# Reading side-chain swaps in a nanobody against a metalloendopeptidase

The target, a metalloendopeptidase from Clupeocephala: MTFHLSASSELLMEGDLVVPRTRNALACWNNNCLWKKSSNGKVEVPYTVNSQFSSAAKRKIQNAMATFNRKTCVQFVARSTQRDYISIENRDGCFSSLGRTGGKQVVSLQKNGCVYHGIIQHELNHALGFYHEQTRSDRDQYVKINWNYINPRMTHNFKKQRTNNLNTPYDYSSVMHYGRTAFTVQNGRETITPIPNRRVKIGQRQGLSTTDILRINKLYGC

The starting nanobody: EVQLVESGGGVVQPGGSLRLSCAASGFTISEYSLEWYRQAAGIERELIASIKSSGRQAYVDSVKGRFTISRDNSENTMYLQMNSLRAEDTGLYYCTANPRHGLDFGDLGTNYWGQGTLVTVSS

The site is mostly loops, including target Asp92–Cys94 and His177–Asn187, around a helix bearing Ile119, His122 and Glu123. The binder meets it with its CDR2 and CDR3 loops and part of its framework. Numbering is sequential along each chain, without an antibody scheme. Nothing here is measured: structures and outcomes alike are computed predictions.

Each design is compared with the working design, the best so far, initially the starting nanobody.

## E35R

Problem: What would you expect E35R, in CDR1, to do to binding?

Solution: Weaken it, the model predicts. Binder Glu35 has no steady target contact, and with arginine the complex cannot be placed reliably, so contacts cannot explain the cost of this charge reversal.

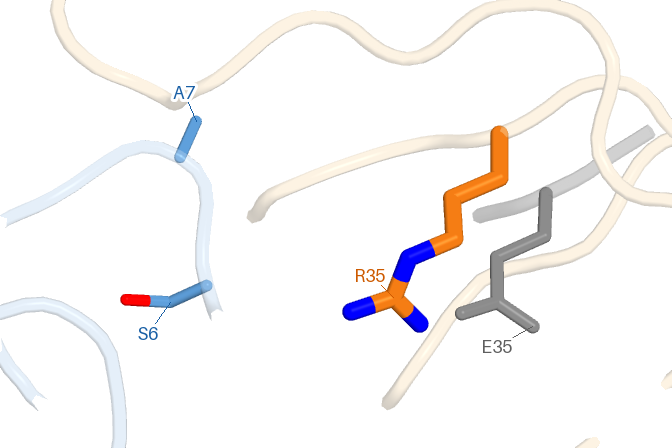
E35R near target Ser6 and Ala7, with the old side chain gray, the new one orange and target residues blue. Each close-up shows one of several predicted models, with close polar atoms joined by dashes; the discussion ignores those that don't recur across predictions.

## E35D

Problem: Would E35D make a stronger or weaker binder?

Solution: Neither; predicted binding is comparable. Aspartate keeps the negative charge and likewise finds no lasting partner. Binder Leu47 loses contact with target Arg153, and the working design stays unchanged.

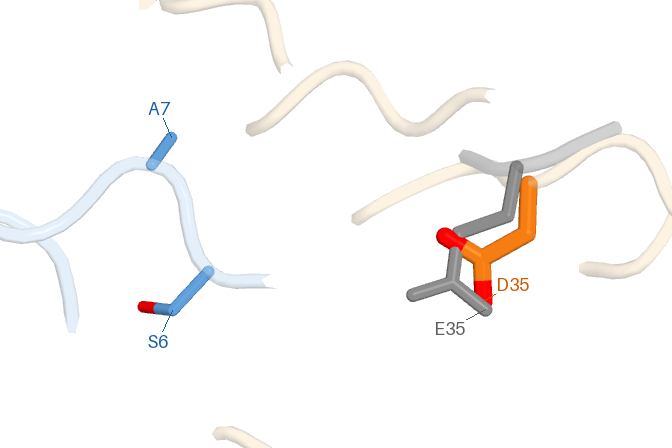
E35D, shown with target Ser6 and Ala7.

## L103A

Problem: How does L103A, in CDR3, affect recognition of the target?

Solution: Predicted recognition improves greatly, and the swap is carried forward. Binder Leu103 lies against target Gly15 and Asp16, whereas alanine meets target Phe183, plausibly a better partner for a nonpolar group. Binder Glu31 also gains contact with target Gly113 and a hydrogen bond to Tyr116, while binder Phe105 loses its backbone bond to target Gly179.

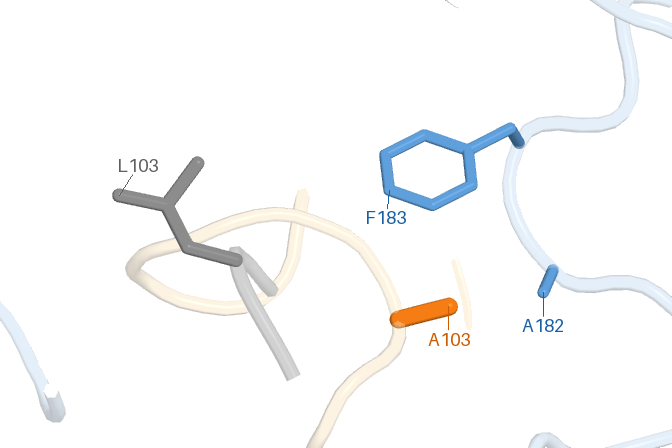
L103A with target Ala182 and Phe183, the old binder laid onto the new pose.

## R100P

Problem: What might R100P, in CDR3, do to binding strength, if anything?

Solution: It is predicted to strengthen binding, and joins the working design. Binder Arg100 touches target Gln110 and Gly113 and hydrogen-bonds to the Asn112 backbone. Proline nestles against target Cys94, Gly113 and Cys114, with a hydrogen bond between its backbone and that of Cys94. Its ring restricts the main chain, which may hold the loop in a suitable shape.

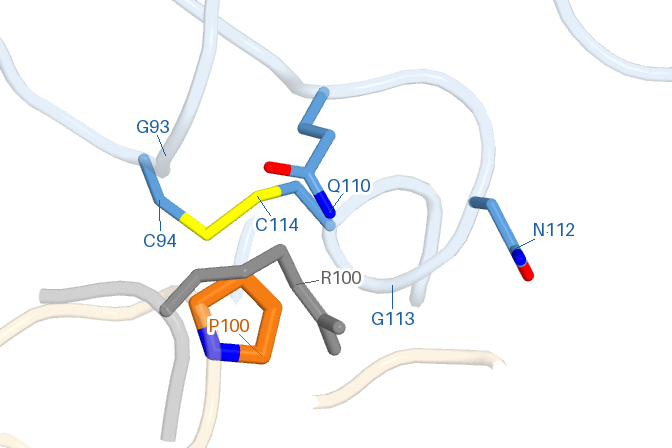
R100P among target Cys94, Gln110, Asn112, Gly113 and Cys114.

## A58I

Problem: With A58I in CDR2, would you call the binder stronger or weaker?

Solution: Weaker, as modelled, so alanine stays. Binder Ala58 rests on target Phe3, while isoleucine holds no steady contact. The branched side chain may not fit where a methyl group does.

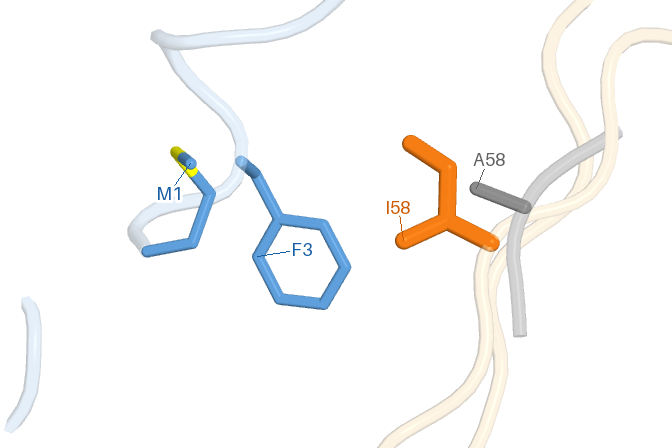
A58I, shown with target Met1 and Phe3.

## H101I

Problem: What effect does H101I, in CDR3, have on recognition?

Solution: Predicted recognition suffers, and the swap is dropped. Binder His101 sits against target Cys94 and Ile119; isoleucine makes only a backbone hydrogen bond with Cys94. A flat ring may cover this surface better than a branched chain.

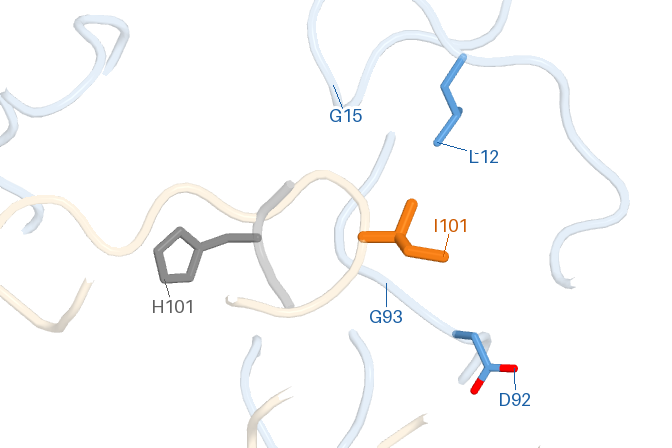
H101I with target Leu12, Gly15, Asp92 and Gly93, the old binder laid onto the new pose.

## N111I

Problem: How would you expect N111I, in CDR3, to change binding?

Solution: Hardly at all, the model suggests, so asparagine stays. Binder Asn111 hydrogen-bonds to the backbone of target Phe183 and Thr184 and leans on Phe183. Isoleucine gives up the bonds but keeps the Phe183 contact, where its nonpolar surface may compensate.

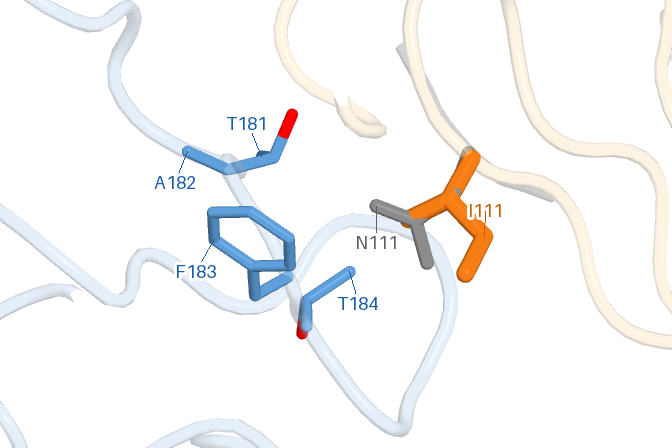
N111I beside target Phe183 and Thr184.

## H101F

Problem: Is the binder stronger or weaker with H101F?

Solution: Neither in the prediction, and histidine is retained. Binder Phe101 covers target Cys94 and Ile119 as histidine does. Read alongside H101I, this suggests that the ring's shape matters more than its nitrogens.

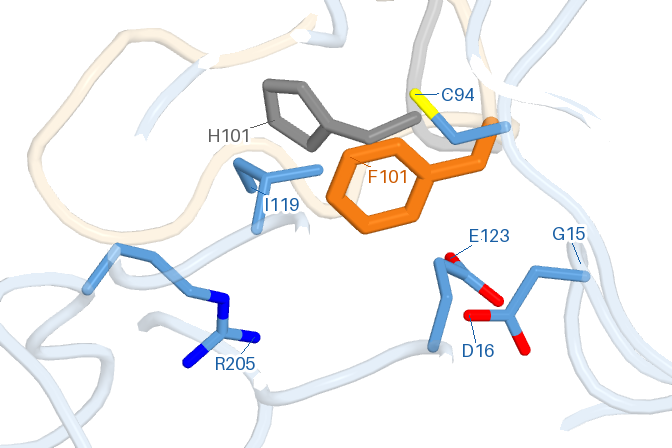
H101F with target Cys94, Ile119 and Glu123.

## D104E

Problem: How well does the binder recognise the target after D104E, in CDR3?

Solution: Less well, by prediction, so aspartate stays. Binder Asp104 hydrogen-bonds to target His122 and His132, touches Tyr178 and forms a salt bridge with Arg205, despite the like-charged target Asp16 nearby. Glutamate only grazes Tyr178 and Arg205. The charge is unchanged, so the extra methylene probably misplaces the carboxylate.

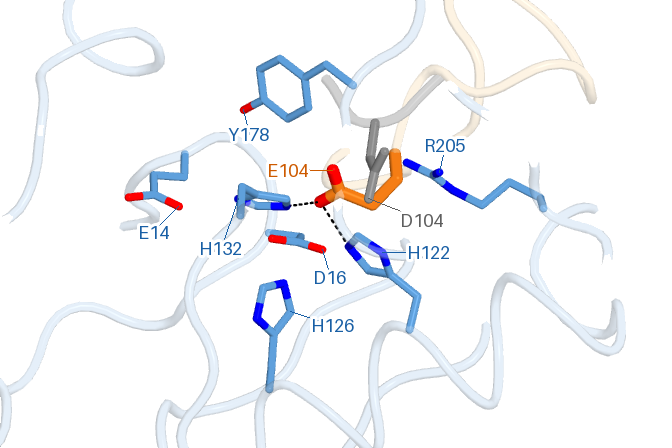
D104E among target Asp16, His122, His132, Tyr178 and Arg205.

## N111E

Problem: What do you expect N111E to do to binding strength?

Solution: Predicted binding weakens sharply, and the swap is dropped. The hydrogen bonds and close fit of binder Asn111 give way to glancing contact with target Phe183, Thr184 and Asn187. Binder Asp104 also loses its salt bridge to target Arg205. Since isoleucine is tolerated, the likely trouble is placing a charge beside an aromatic ring and backbone carbonyls.

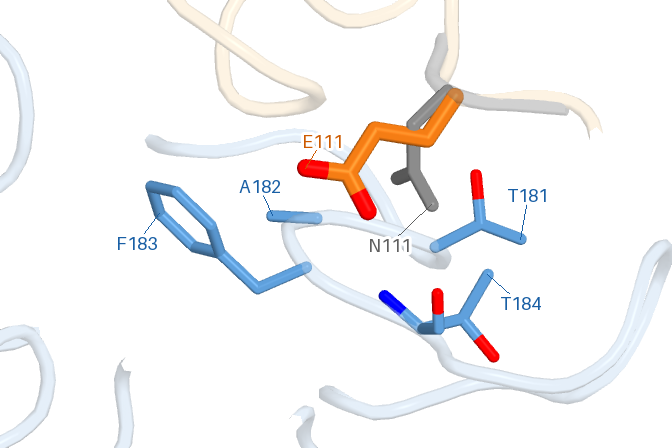
N111E beside target Phe183 and Thr184.

## P100S/G102F

Problem: Would P100S/G102F, both in CDR3, give a stronger or weaker binder?

Solution: Weaker, as computed, and neither is kept. Binder Ser100 hydrogen-bonds to target Gln110 and touches Gly113 but lacks proline's hold on Cys94. Binder Gly102 only skims target Gly15, whereas phenylalanine reaches Ala182 and Phe183 and bonds through its backbone to Arg205. The pose shifts, and binder Asp104 loses target Tyr178 and Arg205. Either swap could be responsible.

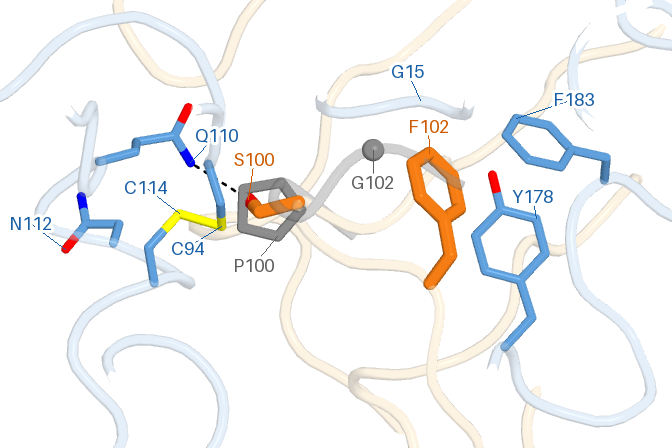
P100S/G102F with target Gly15, Cys94, Gln110 and Phe183.

## A103I

Problem: How does A103I bear on recognition?

Solution: Predicted recognition looks essentially the same, so alanine remains. Binder Ala103 now touches target Tyr178 and Phe183; isoleucine keeps only Tyr178, while binder Asp104 gains hydrogen bonds to the backbone of target Gly179 and Arg180. Isoleucine is as large as leucine, so size alone seems not to explain the L103A result.

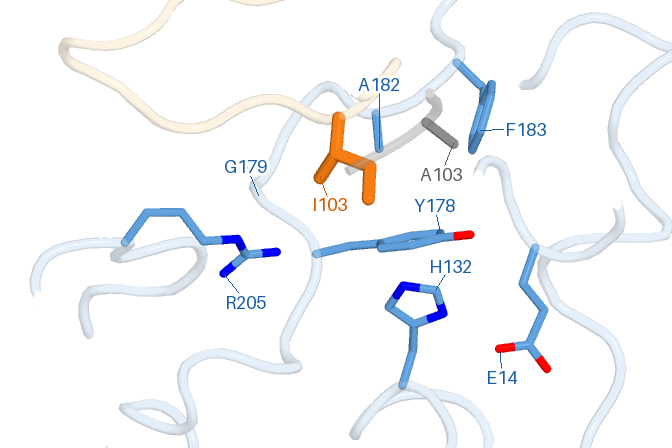
A103I near target Tyr178, Gly179 and Phe183.

## S53T/H101Y

Problem: What should S53T/H101Y, spanning CDR2 and CDR3, do to binding?

Solution: Probably nothing, the model says, and the pair is not adopted. Binder Ser53 hydrogen-bonds to target Asn112, and threonine to target Gln110 instead. Binder Tyr101 keeps a ring against target Cys94 but loses Ile119. Both swaps may be mild, or their effects may cancel.

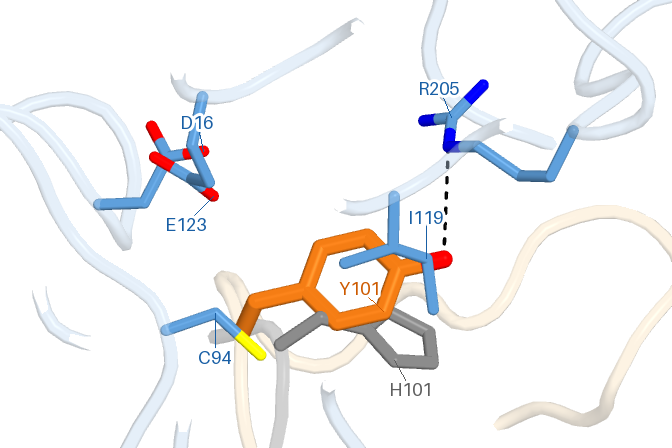
H101Y with target Cys94, Ile119 and Glu123.

## A58P

Problem: Would you call the binder with A58P stronger or weaker?

Solution: Weaker in the model, so alanine stays. Proline touches target Leu5 in place of Phe3, and binder Ser30 and Glu31 lose hydrogen bonds to target Asn112 and Tyr116, respectively. As with isoleucine, losing alanine's fit against Phe3 may contribute, though other designs shed that contact harmlessly.

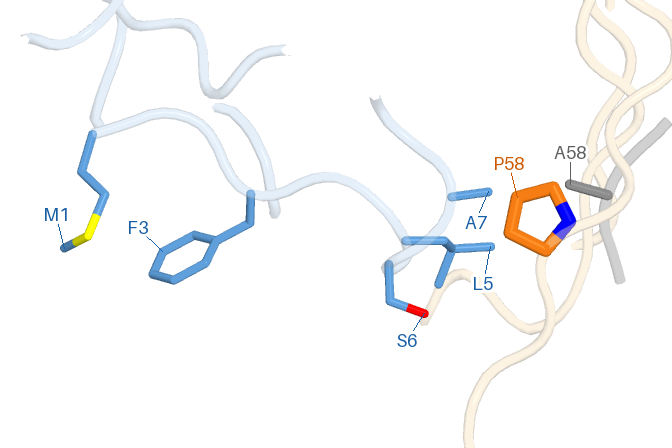
A58P near target Phe3 and Leu5.

## S54I/D104N

Problem: What happens to recognition with S54I/D104N, in CDR2 and CDR3?

Solution: It is predicted to suffer, and neither swap is kept. Binder Ile54 lacks the hydroxyl with which serine bonds to target Asp92. Neutral binder Asn104 gives up aspartate's links to target His122, His132 and Arg205, merely brushing Ala182 and Phe183. The pose shifts, and the two losses cannot be weighed separately.

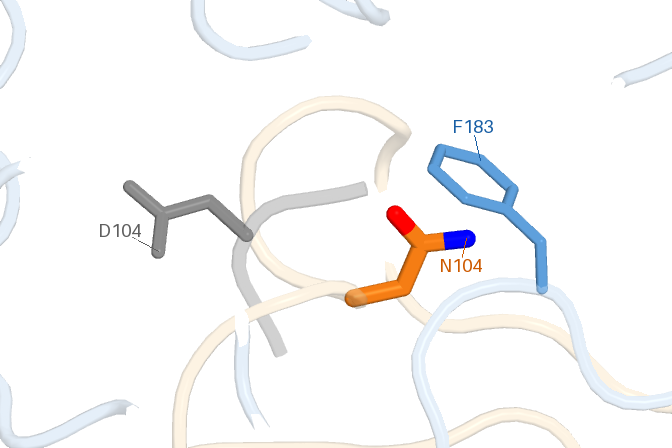
D104N with target Phe183, the old binder laid onto the new pose.

## E31G/L108F

Problem: What would you expect E31G/L108F, in CDR1 and CDR3, to do to binding?

Solution: Strengthen it, the model predicts, and both are carried forward. Binder Gly31 trades glutamate's contacts with target Asn112, Gly113 and Tyr116 for a backbone hydrogen bond to Gln110. Binder Phe108 meets target Tyr116, Ile119 and Arg205, as leucine does. Glycine may let the backbone approach, and an aromatic ring may suit tyrosine and arginine neighbours, but neither swap is tested alone.

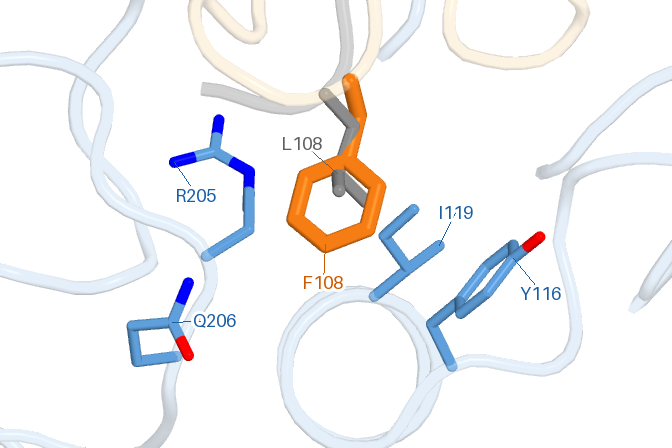
L108F with target Tyr116, Ile119, Arg205 and Gln206.

## What this target wants from a binder

The best design, E31G/R100P/L103A/L108F, ranks far above the start and has a confidently predicted interface.

Its sequence: EVQLVESGGGVVQPGGSLRLSCAASGFTISGYSLEWYRQAAGIERELIASIKSSGRQAYVDSVKGRFTISRDNSENTMYLQMNSLRAEDTGLYYCTANPPHGADFGDFGTNYWGQGTLVTVSS

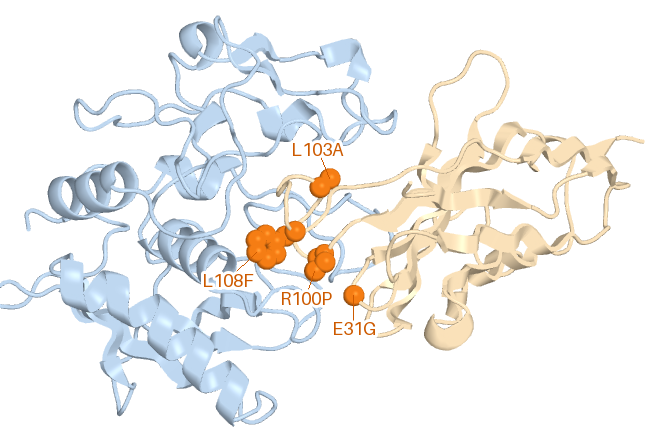
The whole complex, target pale blue and binder pale orange, with the side chains changed by E31G/R100P/L103A/L108F as orange spheres.

The predictions favor a closely fitted CDR3: proline at binder position 100 against target Cys94, a flat ring at 101, and alanine at 103 beside target Phe183, with isoleucine tolerated. They favor aspartate at 104, although in the best design it rests on target Tyr178 and Ala182 without its earlier salt bridge. Binder position 111 accepts asparagine or isoleucine, and Gly31 and Phe108 are favored as a pair.

Around this core, binder Ser54 and Arg56 offer a hydroxyl and a positive charge to target Asp92. Framework Tyr37 hydrogen-bonds to target Asn151, and framework Arg45 and Trp113 hold the target loop around Val185.

In the binder, the predictions disfavor leucine at 103, glutamate at 104 and especially 111, isoleucine at 101, isoleucine or proline at 58, and arginine at 35, along with the pose-shifting pairs P100S/G102F and S54I/D104N.